Researcher: The target is a PRD domain protein of the TIGR03582 family from Dielma fastidiosa, possibly just one domain of it. The binder is an antibody Fv.

Target sequence: MKLKYLDTILNNSDVSAEVSEEIVRCMKQVDEKLKQLKIEFSDENAEMVFTNHLVALTKRILSKEFIPDLDDSLMEGVSLQAMQLSEELVKDLFESHGCEVNKSELFLVATHIQLYLENRKDGKNNE

Starting Fv: VH: QVQLVQSGAEVKKPGSSVKVSCKASGGSLRNSIVSWVRQAPGQGLEWMGWILLIFGKANYAQKFQGRVIITADESSNTAYMELNSLKSEDTAVYYCAKIDLEKLFTSDGDRGLALDIWGQGTMVTVSS VL: DIVLTQTPLSLPVSLGDQASISCRSSQSIVHSNGNSYLHWYLQKPGQSPKLLIYKASNRDSGVPDRFSGSGSGTDFTLKISRVEAEDLGVYFCSQVSGGVSLTFGAGTKLELK

Structure prediction before any mutation:
């Protein structure tokens, strides 16, 4: 993710300075996980959408107000790899704030990972 | 602003099939759930099923299982609903409507999976 | 399956009246996050349904403040403080079950006396 987007996102957000600092800390941790998993976005717009999403997810974790539960049949469409990478990416974000990993929120994260997996060249750009 | 434009009205005989299209302009359907809802004359709204375009996953209401096929073509930004083995009671206006998953990404865009954009409707008349 | 029961099915009014429409769910639709995923749509004559209220009480963009939604769990109400001619039509409540499966109430026709 591009941490440079955080200033713009948080300046447009109605959050306290304390919440803003916690979000920055969390996004740095997620960015480190992205590097470990070798997940890259080839499109600056896609990276900005992802960054906005992860900031909003962090806000929902801090407030414990999640999106509505999604049907398992909807979530069956995502690849196992996308779901596993998404969980590895954000599991600590949930658990360090006293939350169980929310499956519906995880599915939304997986839409970005699925797009990354579809757009990378076959043959191991990130081996 | 996204708009959904549906194919024109159709008159069909019992036992035939109809395929209604729903094309989006002003935005991509890729991150959308497109639902199909019908309304018989003078009646209420009846959900038929949905498709999530990013994964190509469709799901159907039990009443329509086996008769409805919902598909999409991302390259043309179009969703389709095909209803087979038509009966006179299938005479209705057929609507497409969408939920944008991208609006679930942010808390200020969360509409609780409400259908916020509707097509204009397609009248399908089934008569002998 | 969740059943939404709307009352009344027909609501004759004069312009300027207050109107109240009820939607009752056969079982609670409040989620663990405290939200009730109950939505209201207005279908004007000859038009597609349009979103009016989402999550029980939130007005969609461009919806006048004379519309208000309330309720939680099983009992929901839509109120119109002063009915205008453009408000005439059929009002539907709906809920999302299991994520994306939709249920609609039978509708309430708001019409002139």
């Amino acid at each position: 993710m591009k941490l440079k987007y955080l200033d713009t996102i948080l300046n447009n957000s109605d959050v306290s300075a304390e919440v803003s600092e916690e979000i920055v800390r969390c996004m740095k941790q997620v960015d480190e996980k992205l590097k470990q998993l070798k997940i890259e976005f080839s499109d600056e717009n896609a990276e900005m959408v992802f960054t906005n999403h992860l900031v909003a997810l962090t806000k929902r974790i801090l407030s414990k107000e999640f999106i509505p539960d999604l049907d398992d049949s909807l979530m069956e469409g995502v690849s196992l790899q996308a779901m596993q990478l998404s969980e590895e990416l954000v599991k600590d974000l949930f658990e360090s704030h006293g939350c169980e990993v929310n499956k519906s929120e995880l599915f939304l994260v997986a839409t970005h990972i699925q797009l990354y997996l579809e757009n990378r060249k076959d043959g191991k750009n990130n081996e | 602003q996204v708009q959904l434009v549906q194919s024109g009205a159709e008159v069909k005989k019992p036992g035939s099939s109809v395929k209604v299209s729903c094309k989006a302009s002003g935005g991509s359907l890729r991150n959308s759930i497109v639902s199909w809802v019908r309304q018989a004359p003078g009646q209420g709204l009846e959900w038929m099923g949905w498709i999530l375009l990013i994964f190509g996953k469709a799901n159907y209401a039990q009443k329509f299982q086996g008769r409805v096929i919902i598909t999409a073509d991302e390259s043309s930004n179009t969703a389709y609903m095909e209803l087979n083995s038509l009966k006179s009671e299938d005479t209705a206006v057929y609507y497409c409507a969408k939920i944008d998953l991208e609006k679930l990404f942010t808390s200020d865009g969360d509409r609780g999976l409400a259908l916020d954009i509707w097509g204009q409707g397609t009248m399908v008349t089934v008569s002998s | 399956d969740i059943v939404l029961t709307q009352t009344p099915l027909s609501l004759p009014v004069s312009l300027g009246d207050q109107a109240s429409i009820s939607c009752r769910s056969s079982q609670s639709i409040v989620h663990s996050n405290g939200n009730s995923y109950l939505h209201w749509y207005l279908q004007k004559p000859g038009q597609s349904p349009k979103l009016l209220i989402y999550k029980a009480s939130n007005r969609d963009s461009g919806v006048p403040d004379r519309f208000s939604g309330s309720g939680s769990g099983t009992d929901f109400t839509l109120k119109i403080s002063r009915v205008e001619a453009e408000d005439l039509g059929v009002y539907f409540c709906s809920q999302v079950s299991g994520g994306v499966s939709l249920t609609f109430g039978a509708g309430t026709k708001l019409e002139l006396k």

Where is the site?

Modeller: It spans helical residues, including H53, R60, L74, G77 and the stretch from F107 to E118, plus a loop from F66 to D71. Target residues have no prefix, while H: and L: mark the heavy and light chains, each numbered sequentially. All structures and binding effects here are computed, not measured.

Researcher: Each variant is compared with the parent sequence, the best so far. What does H:N31->Y + H:F105->M + L:G98->S do?

Modeller: It is predicted to be beneficial and becomes the parent sequence. In CDR-H1, tyrosine reaches H112 and L115, where asparagine has no steady contact. In CDR-H3, methionine keeps phenylalanine's contacts with H53, L108 and H112 but loses V49. In CDR-L3, serine adds a hydrogen bond to D71 and packing against L70. The credit cannot be divided among them.

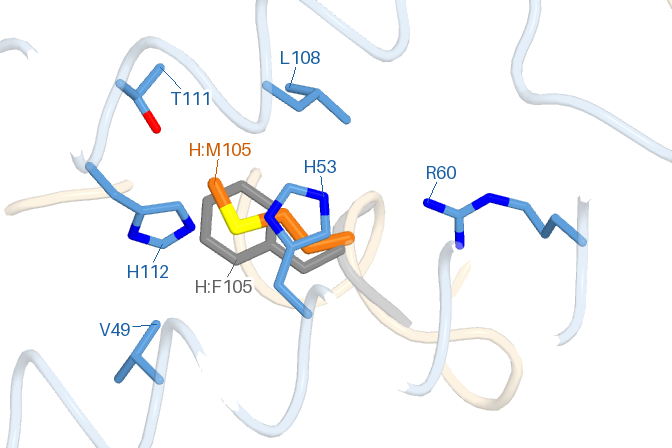
H:F105->M near H53, L108 and H112, with the old side chain gray, the new one orange and target residues blue. Dashes in these pictures mark polar contacts in a single prediction; the text counts only contacts that most of the models share.

Researcher: And H:A58->T + L:I29->V?

Modeller: The predicted effect is positive, so both are carried forward. Neither position contacts the target steadily, before or after. H:L52 regains L74 and H:F55 reaches L115, while H:Y31 loses its new contacts. Any benefit is probably indirect.

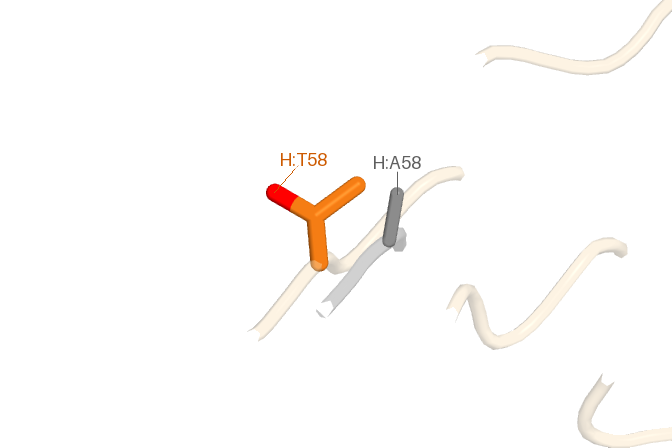
H:A58->T, with no target residue close enough to be drawn.

Researcher: What about H:L104->R + H:S107->K + L:S101->P?

Modeller: That is predicted to be severely damaging. H:L104 in CDR-H3 lies against I67 and P68, whereas arginine turns up at N52 in a shifted pose. H:S107 loses its hydrogen bond to K59, and L:S101 its faint touch on D71. Added positive charge may be unwelcome near K59 and R60.

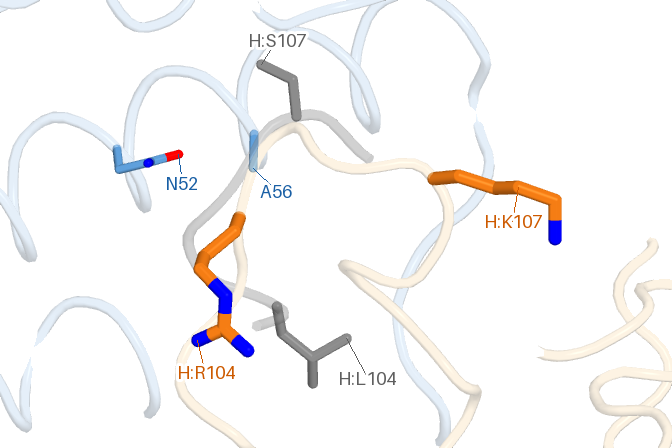
H:L104->R + H:S107->K near N52 and A56, with the old binder laid onto the new pose.

Researcher: How does H:L53->P + H:S107->G + L:N35->K fare?

Modeller: It is predicted to boost binding and becomes the parent sequence. H:P53 and L:K35 have no steady target contact, like their predecessors. Glycine gives up the bond to K59 and only grazes R60, but H:L104 gains L70, and the backbone bond to R60 passes from H:L104 to H:M105. A more flexible CDR-H3 might seat itself better.

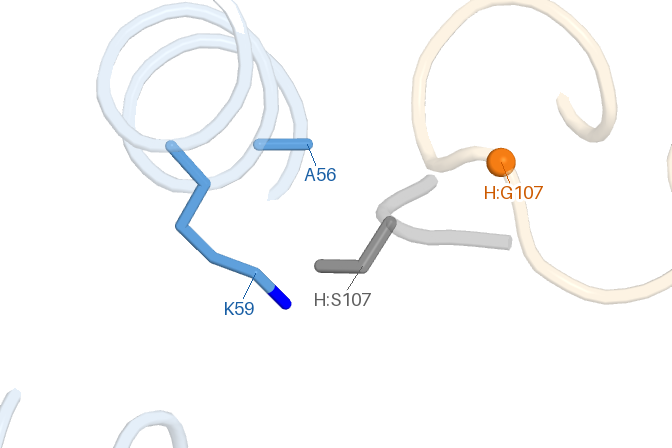
H:S107->G beside A56 and K59.

Researcher: What happens with H:L113->F + L:S32->N?

Modeller: It is predicted to be very harmful. H:L113 in CDR-H3 rests on P68 and L70, but the larger ring contacts L74 instead. In CDR-L1, asparagine loses serine's hydrogen bonds to D69. Both replacements loosen contact with the target loop, which may explain the drop.

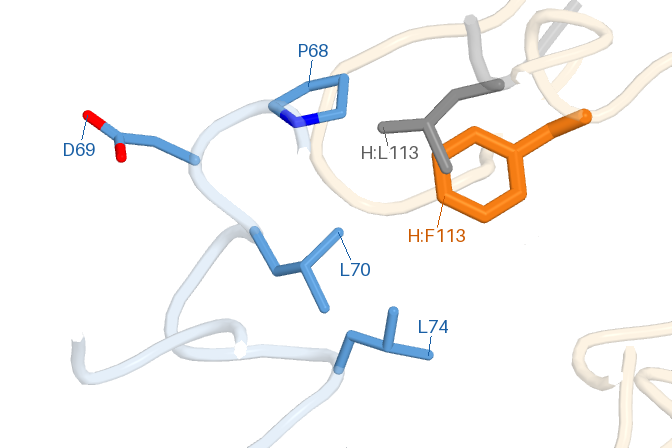
H:L113->F among P68, D69, L70 and L74.

Researcher: And H:R30->D + H:W50->H + H:G107->K?

Modeller: The predicted effect is negative. H:W50 in CDR-H2 covers S73 and L74, while the smaller histidine only brushes D71 and L74. Lost nonpolar cover is a plausible cause, since the other positions offer little contact before or after, although their charges change too.

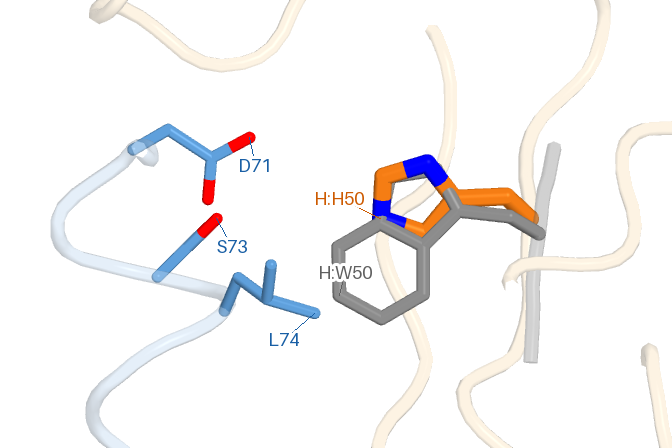
H:W50->H near D71, S73 and L74.

Researcher: What of H:N59->L + L:N33->M + L:G99->F?

Modeller: It is predicted to diminish binding sharply. Methionine rests against E65 in place of asparagine's hydrogen bond to the F66 backbone. Phenylalanine reaches L70 and L74 but loses glycine's backbone bond to D69, and leucine drops a faint S73 contact. The added hydrophobic bulk apparently fits poorly here.

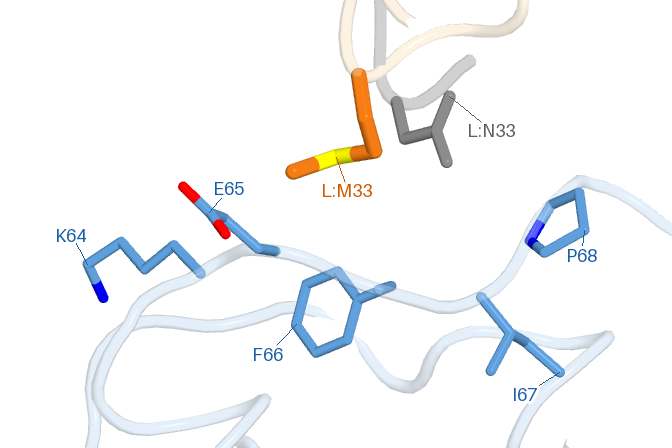
L:N33->M beside E65, F66 and P68.

Researcher: How about H:I54->L + H:L104->V + L:S32->R?

Modeller: This is predicted to be neutral, so the parent sequence stays. H:L54 keeps L115 and adds T111. Valine retains I67 but no longer reaches P68, L70 or L108. Arginine preserves a backbone bond to D69, so serine's hydroxyl seems dispensable in this combination.

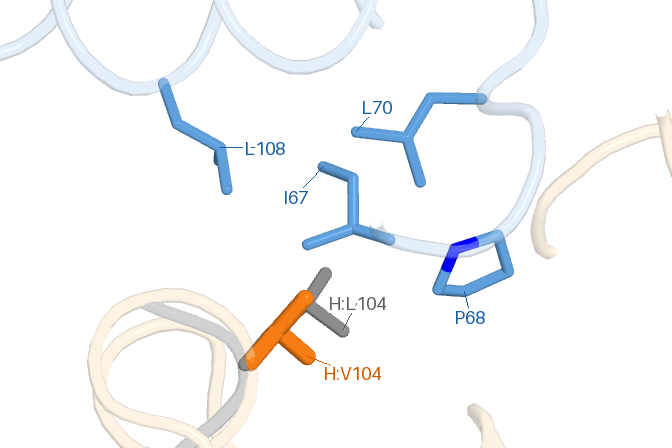
H:L104->V with I67, P68, L70 and L108.

Researcher: And H:N59->D + H:L104->V?

Modeller: The pair is predicted to be tolerated, without a gain. Aspartate turns a faint touch on S73 into a hydrogen bond but sits near the like charge of D71, so the effects may cancel. Valine again keeps only I67, suggesting that a smaller hydrophobic side chain can serve.

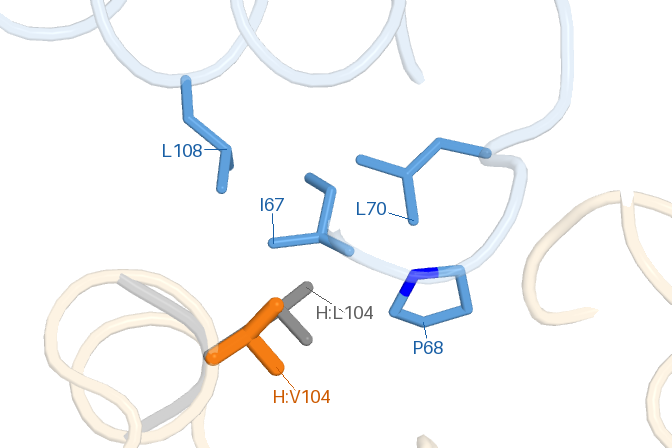
H:L104->V facing I67, P68, L70 and L108.

Researcher: What does H:F55->D + H:T106->V + H:G107->A do?

Modeller: It is predicted to be deleterious. H:F55 in CDR-H2 spreads across G77, V78, T111, Q114, L115 and E118, and aspartate keeps only G77. A short, charged group probably suits this patch poorly. Valine, like threonine, just skims A56 and R60, while alanine gains contact with K59.

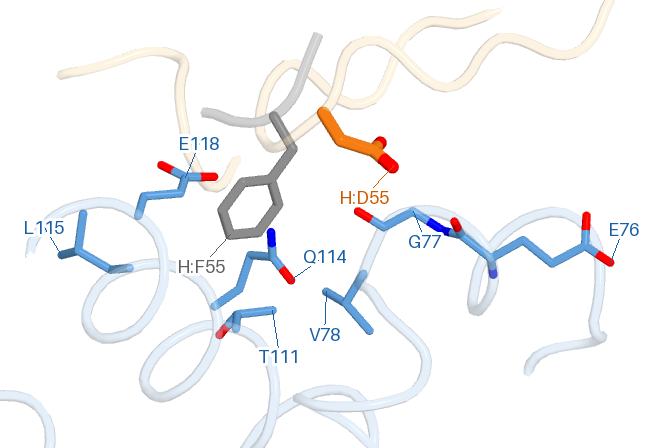
H:F55->D near G77, V78, T111 and Q114.

Researcher: And H:K57->P + H:L101->I + H:L104->T?

Modeller: The predicted effect is strongly negative. Proline removes the salt bridge from H:K57 to E76 and may strain CDR-H2. Threonine makes a backbone bond to R60 but loses leucine's hydrophobic packing, and H:I101 moves closer to L108. Since similarly sized valine is tolerated, threonine's polarity or the proline is the likelier cause.

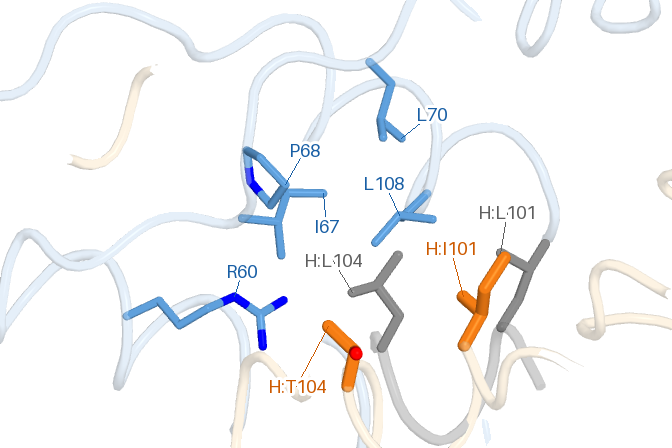
H:L104->T + H:L101->I near R60, I67, L70 and L108.

Researcher: What about H:L52->V + H:F55->E + H:L104->A?

Modeller: It is predicted to be highly damaging, and no reliable binding arrangement emerges, so the new contacts are unknown. The original side chains cover L74, the patch around V78 and T111, and the loop around I67. Shrinking two and charging the other probably removes too much hydrophobic contact.

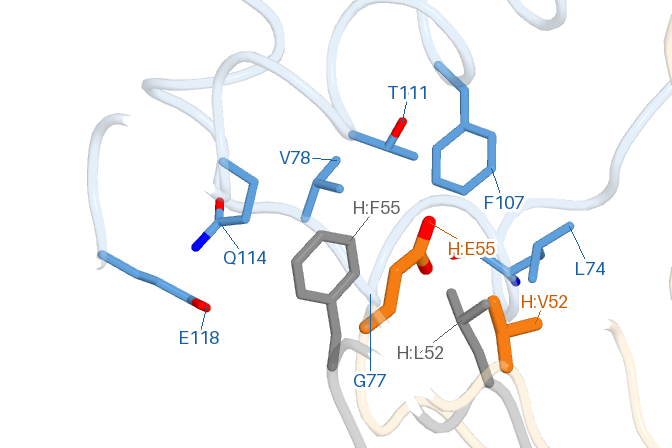
H:F55->E + H:L52->V near L74, V78 and T111, with the variant laid onto the earlier design's pose.

Researcher: How does H:W50->Y + H:L52->W + L:N33->F come out?

Modeller: It is predicted to be very deleterious. Tyrosine keeps L74 and hydrogen-bonds to D71 and S73, while tryptophan extends leucine's reach from L74 to F107 and T111. Phenylalanine trades the F66 backbone bond for contact with K64 and E65. Elsewhere, H:L104 loses P68 and L:H31 its bond to D69, so the larger rings may displace the Fv from the target loop.

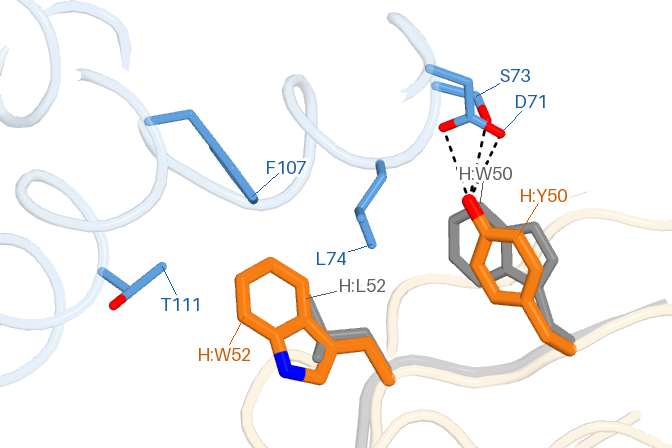
H:L52->W + H:W50->Y with D71, S73, L74, F107 and T111.

Researcher: And L:N33->D + L:Y37->G + L:G99->A?

Modeller: These are predicted to be harmless but bring no gain. Aspartate leaves F66 for P68, which L:Y37 gives up on becoming glycine. Alanine touches D71 instead of bonding to D69. Those hydrogen bonds therefore look dispensable, and bulk may better explain the earlier losses involving L:N33 and L:G99.

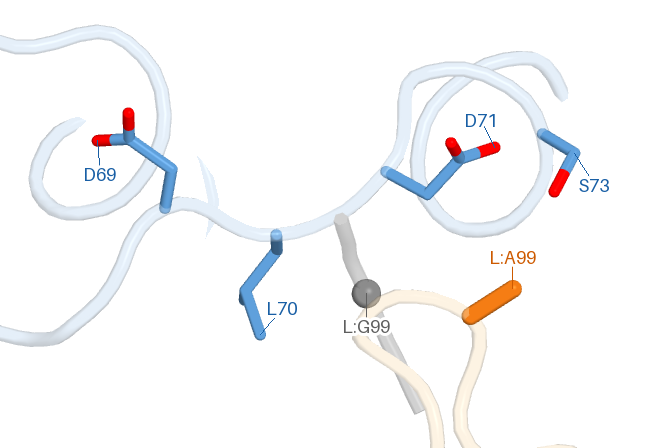
L:G99->A beside D69, L70 and D71.

Researcher: What happens with H:F55->L + L:G99->R?

Modeller: The variant is predicted to be neutral. Leucine keeps G77, V78, T111 and Q114, and exchanges L115 and E118 for F107, so an aromatic ring seems unnecessary. Arginine loses the D69 bond and only grazes D71. Size alone thus cannot be the issue at L:G99, where a flexible, polar chain may escape toward solvent.

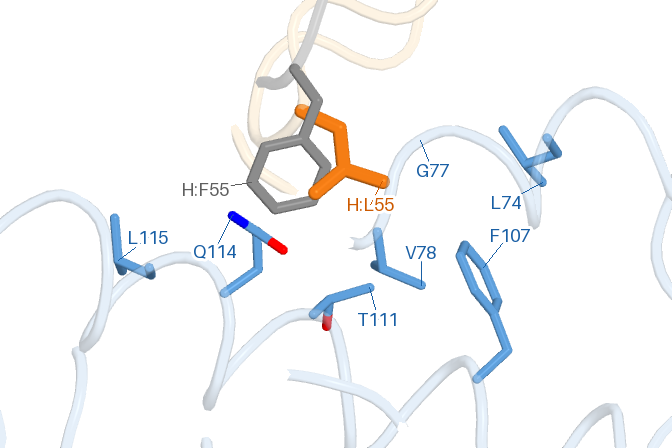
H:F55->L among G77, V78, F107, T111 and Q114.

Researcher: And H:M105->F + L:K35->N + L:S98->G?

Modeller: Restoring these starting residues is predicted to be tolerated, with no improvement. Phenylalanine keeps methionine's contacts and recovers V49, L:N35 stays clear of the target, and glycine bonds to the D71 backbone where serine has only faint contacts. The earlier predicted gains may owe more to the accompanying replacements.

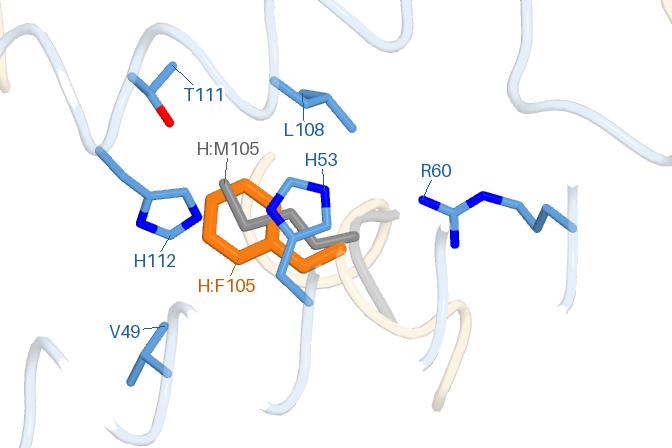
H:M105->F with V49, H53, R60, L108 and H112.

Researcher: What about H:Y31->V + H:F55->W?

Modeller: It is predicted to be harmful. Valine rests on T111, where tyrosine lightly touches T111, H112 and L115. Tryptophan contacts the same residues as the tolerated leucine, so the contacts do not explain the drop. Either its bulk or the loss of tyrosine could be responsible.

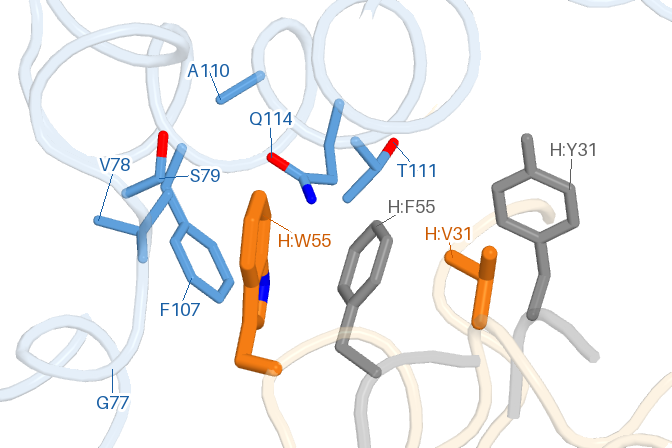
H:F55->W + H:Y31->V near G77, V78, F107, T111 and Q114.

Researcher: Which design is best overall?

Modeller: The one carrying H:N31->Y + H:L53->P + H:A58->T + H:F105->M + H:S107->G + L:I29->V + L:N35->K + L:G98->S. It is predicted to bind far better than the start, with a confidently modelled interface.

Its sequence is: VH: QVQLVQSGAEVKKPGSSVKVSCKASGGSLRYSIVSWVRQAPGQGLEWMGWILPIFGKTNYAQKFQGRVIITADESSNTAYMELNSLKSEDTAVYYCAKIDLEKLMTGDGDRGLALDIWGQGTMVTVSS VL: DIVLTQTPLSLPVSLGDQASISCRSSQSVVHSNGKSYLHWYLQKPGQSPKLLIYKASNRDSGVPDRFSGSGSGTDFTLKISRVEAEDLGVYFCSQVSSGVSLTFGAGTKLELK

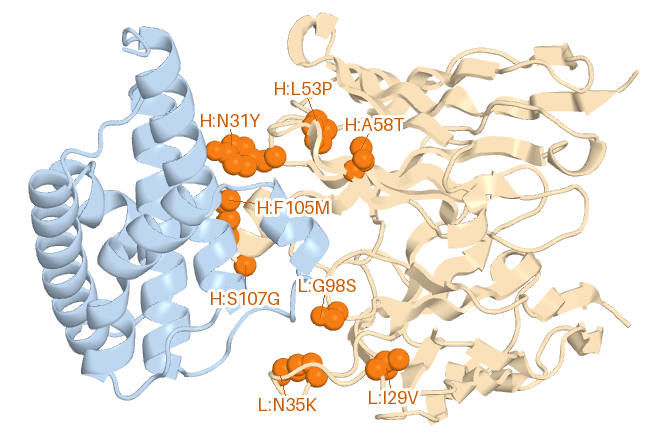
The whole final complex, with the target pale blue, the binder pale orange and side chains that differ from the start as orange spheres.

Researcher: What does this target want from a binder?

Modeller: The predictions favor well-fitted hydrophobic side chains on the heavy chain. H:I33, H:W50 and H:L52 cover L74. H:F55, or leucine there, covers the patch around V78 and T111, with H:K57 pairing with E76 nearby. H:L104, or valine, and H:L113 hold the target loop, while methionine or phenylalanine at H:M105 meets H53, L108 and H112. The light chain adds hydrogen bonds around F66 and D69 and accepts several polar or small replacements.

Since replacements come in groups, the warnings are inferences. The predictions disfavor acidic residues at H:F55, polar or very small ones at H:L104, lysine at H:G107 and proline at H:K57. They also argue for keeping H:W50, and against bulky hydrophobic replacements at H:L52, H:L113, L:N33 and L:G99.